# Designing a nanobody against a thioredoxin domain-containing protein

The target is a thioredoxin domain-containing protein from Alphaproteobacteria.

Target sequence: MRFDAILHGMATIRLQSCSEAEAAVAELGFASVYEGFIARLQSLRLGKEAPRAGAQFPDLSLPDPSGRYRSIQQLQGGRPIVVSFNRGLWCPFCVHELQSWAAASPALDDVGASLVVVTGETGEGASAVQGMIGPRATLLCDVDHGAALACGLAFPVGEDVKRRYLAIGLDLAAIYGSDGGFLPIPATFVVGEDGIILYAHVDPDFRLRPEPLDIVAFLAAMG

Starting nanobody, numbered sequentially along its chain: EVQLVESGGGLVQPGGSLRLSCAASGSISSIRITAWYRQAPGKGRELVAGIDFYGIIAYADSVKGRFTISRDNAKNTLYLQMNSLRPEDTAVYYCAFAVGFSWKRESFNYWGQGTLVTVSS

Co-folded model of the target and the binder:
């Protein structure tokens, strides 16, 4: 793989935050909480252990919402695949990203790439995520955030933020079916047909996401 | 301390339409998800449609394109417009509200009494 072409394409992918999601966060009284939380995550340099462009992406094997185990290699089927680690429907930035992927799904299919979303949501929550992203994408359930941990994406929420979440009805333990102590850094990996990462977005500022259509354009330029 | 009252159920022929309403009263400021469930004879309750705090709408695959969920926050009322009704839509329809962000059925805290919808010729 030519690193020059990869680096050039990576420079064209925009990172954005959704204004509707920021407004929802403010309505819930979390704007200042998130500023402090993100600053803490940045000071800890979270995400530096995550796989980078040029590395082999691990072949994760996880259940879909029906409980059937699927692997990234199987879903890839010899084609490029986008792997999106998502926190679930409770996170408005994740919701915006899922909506954007759903809208971009035909264009992604046109460039010969697949989409897989990895989330800690289980049960009806996982089914709702699958319904949102549509039939062209596959949802995989990351039970106890094991795949996120293996990819260097998992971090402890901390008792202060966990308590503040509970005060607004955000019970991570109920959503994930776990103790609710961990979250993934939302991440996007573009994995080539040979299993090598072509692009990786991992940023402790969990409000920032790459634009799905820019990723589609990146894949189209690669050929 | 949330009370939910459904209305609008009844008997309708296949291909017909009904509009269900769910009037909510009580302490609703903590509600994060509002939804319609249904229970056909001999079956468990299943999610039909829901709207969350962010305005995200989810539908069961079996009703997509035929049913429309909506809400009027000023009136604290949740609606379900049911078009192109089929015999398999026959069920008791329940309004359900959750105080948390979990979409799991067991996370729904408040339920109405249910309203019967019968679709038969």
């Amino acid at each position: 793989m030519r690193f020059d072409a990869i680096l050039h394409g990576m420079a064209t992918i925009r990172l954005q935050s959704c204004s509707e999601a920021e407004a929802a966060v403010a309505e819930l009284g979390f704007a200042s909480v998130y500023e402090g939380f993100i600053a803490r995550l940045q000071s800890l340099r979270l995400g530096k252990e995550a796989p980078r462009a040029g590395a082999q992406f691990p072949d994760l094997s996880l259940p879909d919402p029906s409980g059937r185990y699927r692997s990234i290699q199987q879903l890839q089927g010899g084609r490029p695949i986008v792997v999106s680690f998502n926190r679930g429907l409770w996170c408005p930035f994740c919701v915006h990203e899922l909506q954007s992927w759903a809208a971009a799904s035909p264009a992604l299919d046109d460039v010969g790439a697949s989409l897989v979303v990895v989330t800690g949501e289980t049960g009806e929550g996982a089914s709702a995520v699958q319904g949102m992203i549509g039939p062209r994408a596959t949802l995989l359930c990351d039970v106890d955030h094991g795949a996120a941990l293996a990819c260097g994406l998992a971090f402890p929420v901390g008792e202060d933020v966990k308590r503040r979440y509970l005060a607004i009805g955000l019970d991570l333990a109920a959503i994930y079916g776990s103790d609710g102590g961990f979250l993934p850094i939302p991440a996007t990996f573009v994995v080539g047909e040979d299993g090598i990462i072509l692009y990786a977005h991992v940023d402790p500022d969990f409000r920032l996401r790459p634009e799905p259509l820019d990723i589609v354009a990146f894949l189209a330029a690669m050929g | 301390e949330v009370q939910l009252v459904e209305s609008g159920g009844g008997l309708v022929q296949p291909g017909g339409s009904l509009r269900l309403s769910c009037a909510a009263s009580g302490s609703i400021s903590s509600i994060r998800i509002t939804a319609w469930y249904r229970q056909a004879p001999g079956k468990g309750r299943e999610l039909v449609a829901g709207i969350d705090f962010y305005g995200i709408i989810a539908y069961a695959d079996s009703v997509k394109g035929r049913f429309t969920i909506s809400r009027d926050n000023a009136k604290n009322t949740l609606y379900l417009q049911m078009n192109s009704l089929r015999p398999e839509d026959t069920a008791v329809y329940y309004c359900a509200f959750a105080v948390g962000f979990s979409w799991k059925r067991e996370s729904f805290n408040y339920w109405g009494q249910g309203t019967l919808v019968t679709v038969s010729s």

Every structure and outcome here comes from computation, not from an experiment.

1. The binder with leucine in place of Tyr54, in CDR2, should bind less avidly than the running best, our starting design. Tyr54 rests against target Ala24, Leu28, Trp90 and Pro92 and hydrogen-bonds to the Trp90 backbone. With leucine, no reliable pose emerges. Its side chain has neither ring nor hydroxyl, and in this setting probably nothing makes up for them.

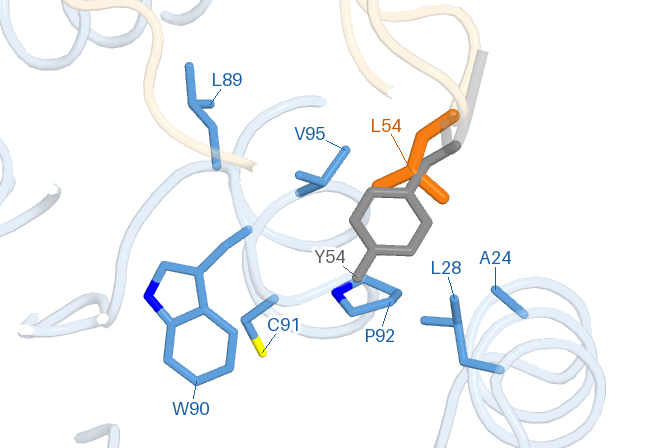
Leucine in place of Tyr54 near target Trp90 and Pro92, with the old side chain gray, the new one orange and target residues blue. In every panel, a dashed line is a polar contact in that particular model; the text follows the consensus of the predictions, so the two can differ.

2. Given lysine in place of Arg32, histidine in place of Tyr54 and arginine in place of Ser102, predicted binding drops sharply. In CDR1, Arg32 hydrogen-bonds to the backbone of target Ile168; in CDR3, Ser102 lies against target Ile175. Contacts in all three loops are at stake, and without a dependable pose we cannot divide the blame.

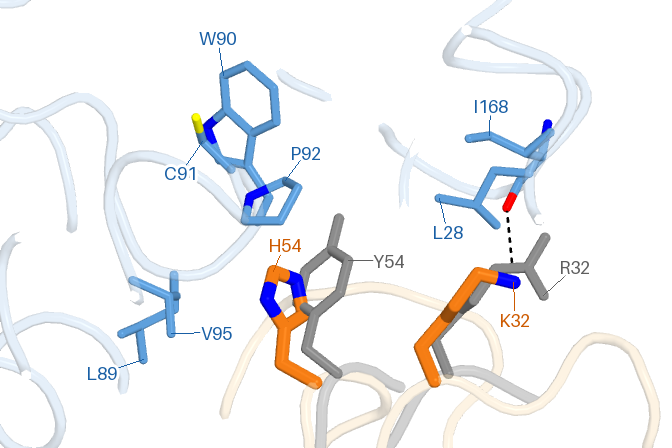
Histidine in place of Tyr54 and lysine in place of Arg32, with target Trp90 and Ile168.

3. Next is a variant carrying phenylalanine in place of both Gly100 and Glu106, and tyrosine in place of Arg105, which is expected to fall far short of the running best. These CDR3 positions originally contribute little contact: Gly100 grazes target Gly169, Arg105 grazes target Glu124, and Glu106 has no lasting partner. The variant's placement is uncertain; three added rings may distort the loop.

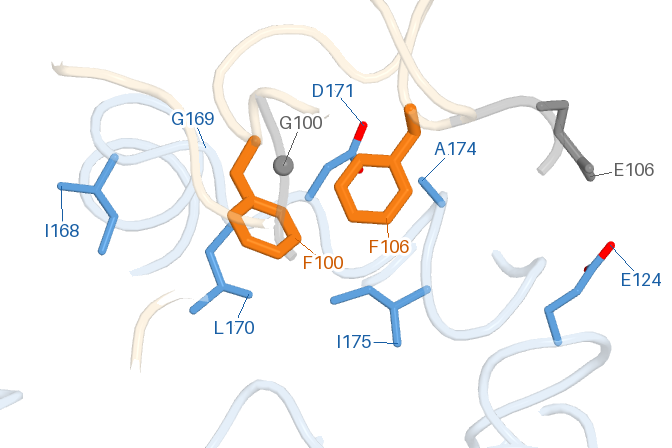
Phenylalanine in place of Gly100 and Glu106, overlaid on the earlier pose, with target Glu124 and Gly169.

4. Histidine in place of Gly100, leucine in place of Phe101 and lysine in place of Arg105 push modelled binding steeply downward. Phe101 nestles among target Leu28, Trp90, Gly169 and Leu170, and its backbone hydrogen-bonds to that of Gly169. Leucine may fill this space less well, though there is no trustworthy pose to check, and two other positions change with it.

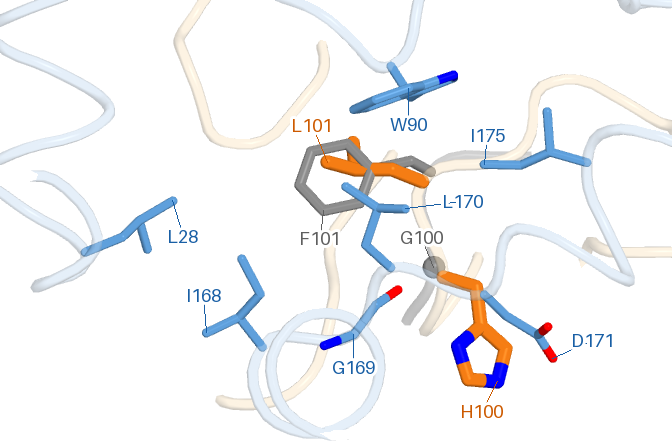
Leucine in place of Phe101 and histidine in place of Gly100, with target Trp90 and Gly169.

5. For proline in place of Phe101, arginine in place of Ser102 and tyrosine in place of Trp103, the affinity forecast is a large decline. Trp103 normally lies against target Leu89, Glu124 and Gly125. The variant finds no convincing position. Tyrosine offers less surface than tryptophan, and proline constrains the backbone and removes its amide hydrogen, so either could contribute.

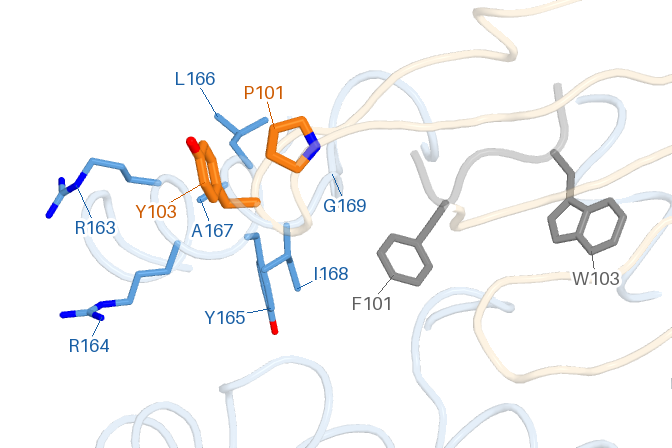
Proline in place of Phe101 and tyrosine in place of Trp103, overlaid on the earlier pose, with target Ile168 and Gly169.

6. With methionine in place of Tyr54, the binder should bind less avidly than the running best. Methionine still reaches target Ala24 and Pro92, but gives up Leu28 and Trp90, including the hydrogen bond. Binder Phe101 also loses its backbone bond to target Gly169. It gains contact with target Ile168, and binder Lys64 bonds to the target's Gly131 backbone, but these additions apparently do not compensate.

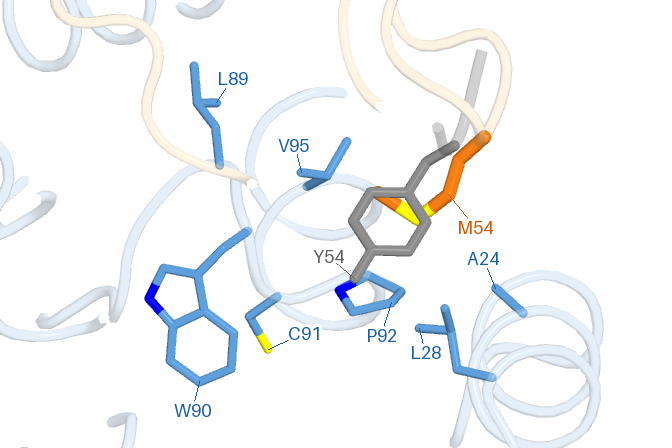
Methionine in place of Tyr54, with target Ala24, Trp90 and Pro92.

7. Given leucine in place of Arg32, proline in place of Phe53 and alanine in place of Gly100, computed binding falls a long way. Phe53, in CDR2, leans on target Glu27 and Leu28. The new contacts are unresolved, but proline would probably cover less of that surface, and leucine cannot reproduce arginine's side-chain hydrogen bonding.

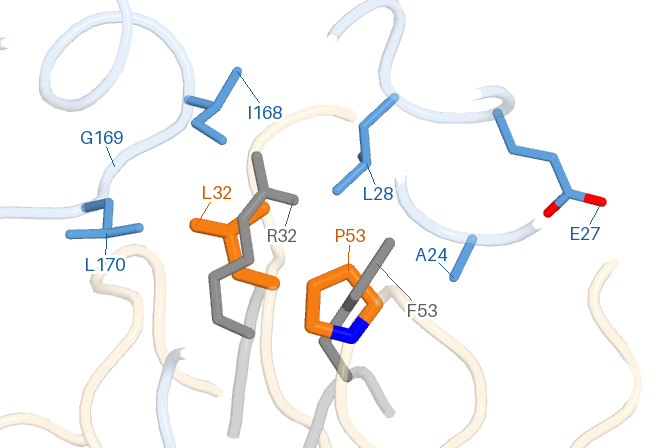
Leucine in place of Arg32 and proline in place of Phe53, with target Glu27, Leu28 and Ile168.

8. Now take asparagine in place of Trp103, tryptophan in place of Lys104 and arginine in place of Glu106, a variant predicted to underperform the running best badly. Lys104 touches target Thr122 and hydrogen-bonds both to it and to the Ala174 backbone. No clear pose survives. Making an aromatic position polar and its polar neighbour aromatic plausibly mismatches both sites.

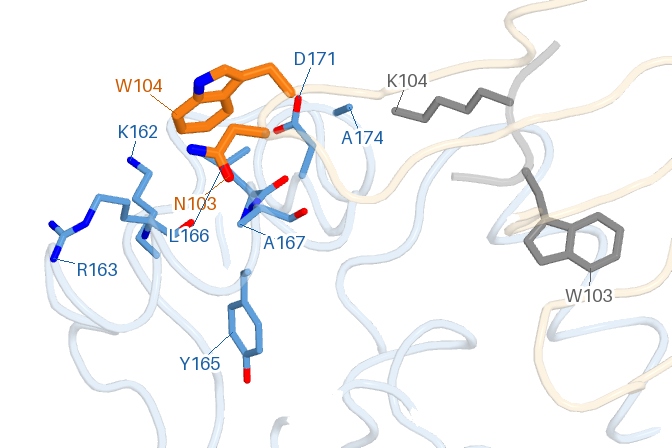
Tryptophan in place of Lys104 and asparagine in place of Trp103, overlaid on the earlier pose, with target Asp171 and Ala174.

9. Asparagine in place of Arg32, phenylalanine in place of Tyr54 and serine in place of Phe101 send expected binding far downward. The resulting arrangement is uncertain. Still, each replacement removes something the interface seems to use: the reach toward target Ile168, the hydroxyl near target Trp90, and the ring beside target Leu170.

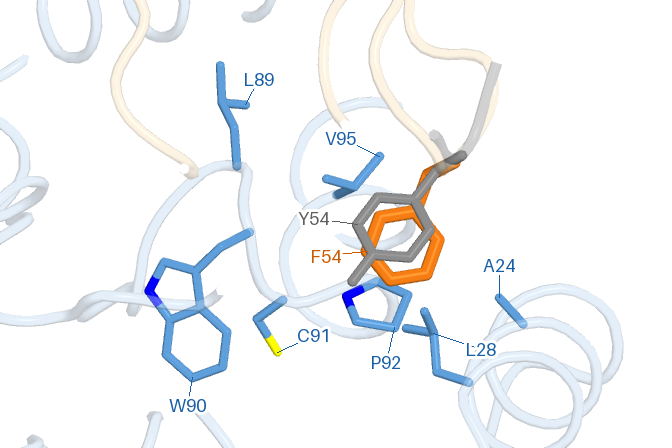
Phenylalanine in place of Tyr54, overlaid on the earlier pose, with target Trp90 and Pro92.

10. For aspartate in place of Tyr54 and leucine in place of both Ile56 and Lys104, predicted affinity shows a steep decline. Ile56, in CDR2, sits against target Val95 and Met132. Lacking a credible pose, we can only infer that aspartate's charge suits a largely nonpolar patch poorly, and that Leu104 forfeits lysine's hydrogen bonds.

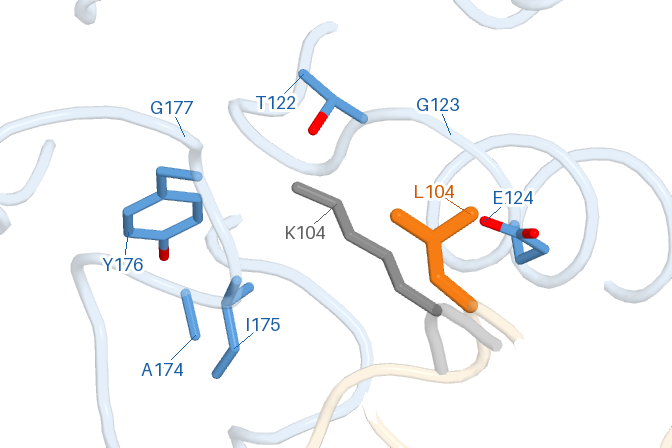
Leucine in place of Lys104, overlaid on the earlier pose, with target Thr122 and Ala174.

11. The binder with isoleucine in place of both Gly100 and Phe101, and tyrosine in place of Arg105, should bind far less avidly than the running best, still our starting design. It cannot be placed reliably. Adjacent branched side chains may hinder the close backbone approach to target Gly169, while the ring against target Trp90 disappears.

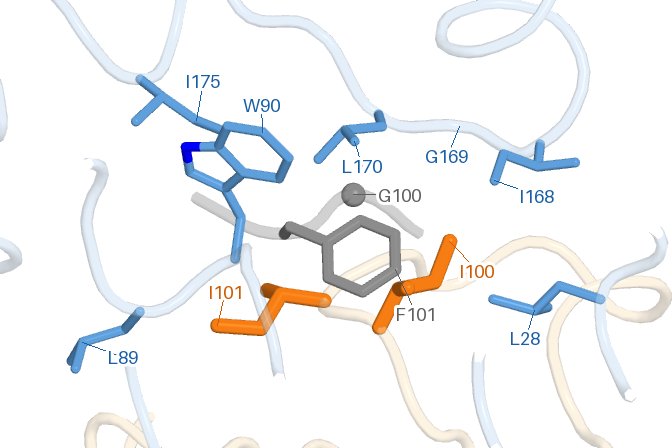
Isoleucine in place of Phe101 and Gly100, with target Trp90, Gly169 and Leu170.

12. Given arginine in place of Ser30, valine in place of Ile56 and tyrosine in place of Ala58, predicted binding rises. Where Ala58 has no stable contact, Tyr58 extends CDR2 onto Ser127 and Ala128 in a target helix. Val56 keeps the contacts with target Val95 and Met132, and position 30, in CDR1, has no steady partner before or after. The added tyrosine surface is a plausible cause, though no variant isolates it. All three replacements carry forward.

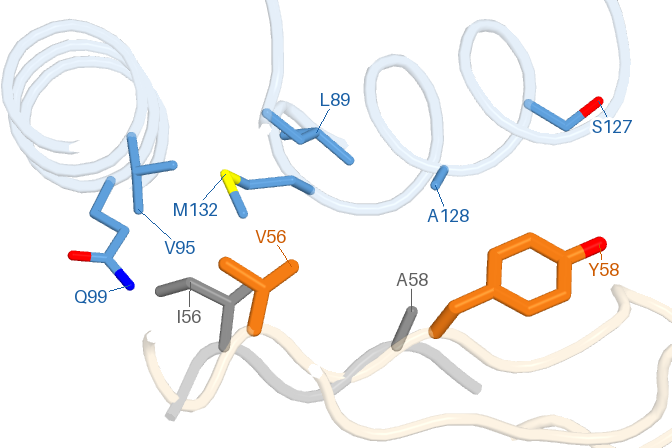
Valine in place of Ile56 and tyrosine in place of Ala58, with target Val95, Ser127, Ala128 and Met132.

13. The next variant carries tyrosine in place of Phe53, leucine in place of Tyr54 and alanine in place of Val99, and is predicted to outperform the running best. Tyr53 keeps target Leu28 but leaves Glu27. Leu54 holds target Pro92 and adds Val95, surrendering Ala24 and Trp90. Ala99, in CDR3, only skims target Ile168 and Gly169, as valine does.

Binder Phe101 gains target Ile168, yet the hydrogen bonds from binder positions 32, 54 and 101 vanish, so the contacts do not readily explain the gain. Notice that leucine at 54 fares worse alone in the starting design; its effect may depend on its neighbours, or be outweighed by theirs. All three replacements stay.

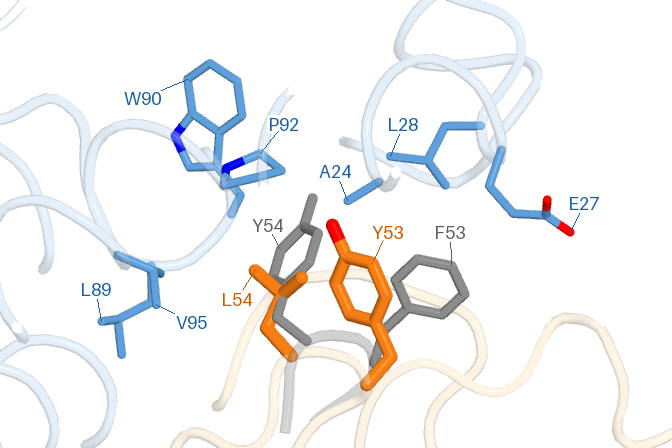
Leucine in place of Tyr54 and tyrosine in place of Phe53, with target Leu28, Pro92 and Val95.

14. Lysine in place of Asp52, alanine in place of Val56 and tyrosine in place of Ser102 drive modelled binding sharply downward. In the running best, CDR2's Asp52 brushes target Leu89, Val56 meets target Leu89, Val95 and Met132, and Ser102 meets target Ile175. The variant has no well-defined pose. Alanine may leave a gap, while lysine and tyrosine may crowd their sites.

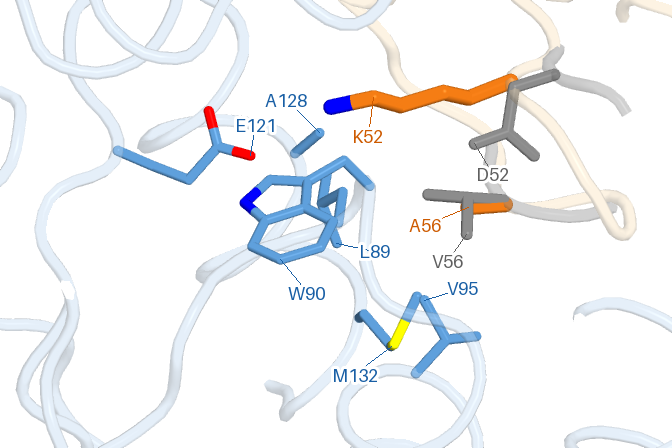
Alanine in place of Val56 and lysine in place of Asp52, overlaid on the earlier pose, with target Leu89, Val95 and Met132.

15. For tyrosine in place of both Arg32 and Leu54, and leucine in place of Tyr58, the affinity prediction is a large decline. The binder adopts a different pose: Tyr32 meets target Leu89 and Trp90, and position 54 leaves target Pro92 and Val95 for Leu28, Ile168 and Leu170. Leu58 has no lasting contact. Restoring tyrosine at 54 therefore does not restore its original fit, and the new contacts seem a poor exchange.

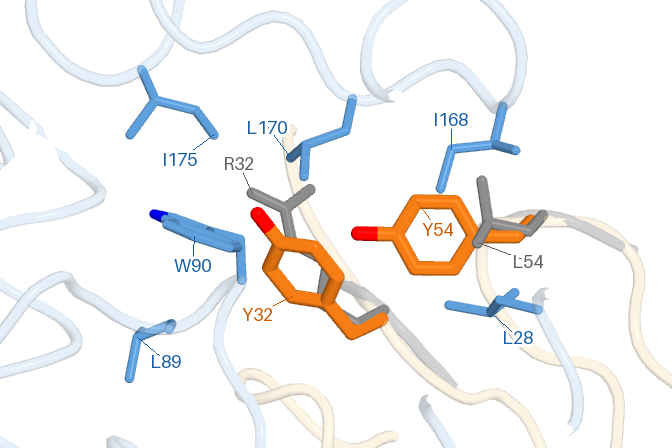
Tyrosine in place of Leu54 and Arg32, with the old binder overlaid on the new pose near target Leu28, Trp90 and Ile168.

16. The binder with asparagine in place of Asp52 should bind more avidly than the running best. Aspartate only brushes target Leu89, whereas asparagine hydrogen-bonds to its backbone. Binder Tyr53 also gains a bond to the target's Trp90 backbone, although binder Phe101 loses target Leu28. This replacement stands alone and earns the credit, probably because a neutral amide of similar size can donate a hydrogen bond where a carboxylate cannot. It is kept.

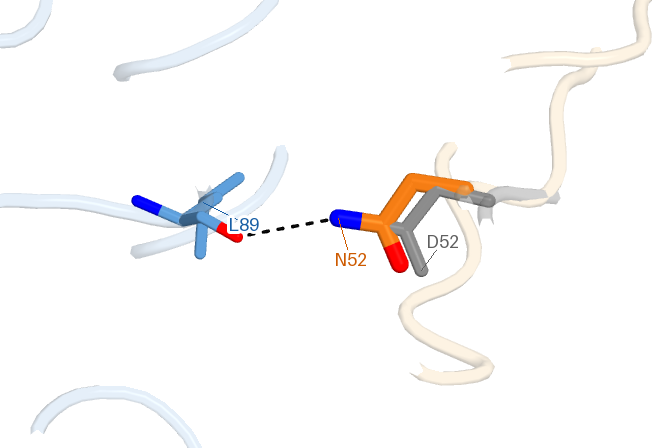
Asparagine in place of Asp52, with target Leu89.

That variant is the overall best, with a confidently modelled interface and far better predicted binding than the start. It carries Arg30, Asn52, Tyr53, Leu54, Val56, Tyr58 and Ala99.

Final sequence: EVQLVESGGGLVQPGGSLRLSCAASGSISRIRITAWYRQAPGKGRELVAGINYLGVIYYADSVKGRFTISRDNAKNTLYLQMNSLRPEDTAVYYCAFAAGFSWKRESFNYWGQGTLVTVSS

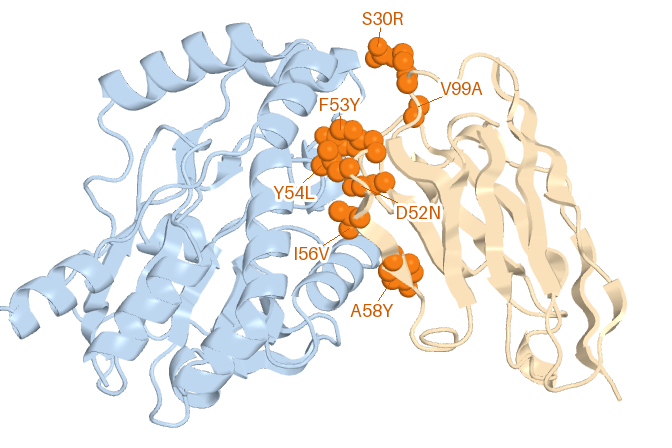
The whole final complex, with the target pale blue, the binder pale orange and side chains that differ from the start as orange spheres.

So what does this target want? In CDR2, the predictions favor neutral hydrogen-bonding side chains, Asn52 and Tyr53, facing the backbone of target Leu89 and Trp90. Beside them, aliphatic Leu54 and Val56 cover the target's nonpolar Leu89, Pro92, Val95 and Met132, while aromatic Tyr58 reaches target Glu124, Ser127 and Ala128. The final binder also sets framework Leu47 against target Glu124 and bonds Arg30 to the target's Ala167 backbone.

In CDR3, they favor the original core: Phe101's ring between target Trp90 and Ile168 to Leu170, small Ser102 beside target Ala174 and Ile175, broad Trp103 over target Leu89, Glu124 and Gly125, and Lys104 donating hydrogen bonds to target Thr122 and the Ala174 and Ile175 backbone.

The predictions disfavor bulk at binder positions 100 and 102, replacing the rings at 101 and 103, and a nonpolar residue at 104, although these warnings all come from combined replacements. They also argue against trading Tyr54 for leucine or methionine on its own: leucine appears in an improved design only alongside other changes.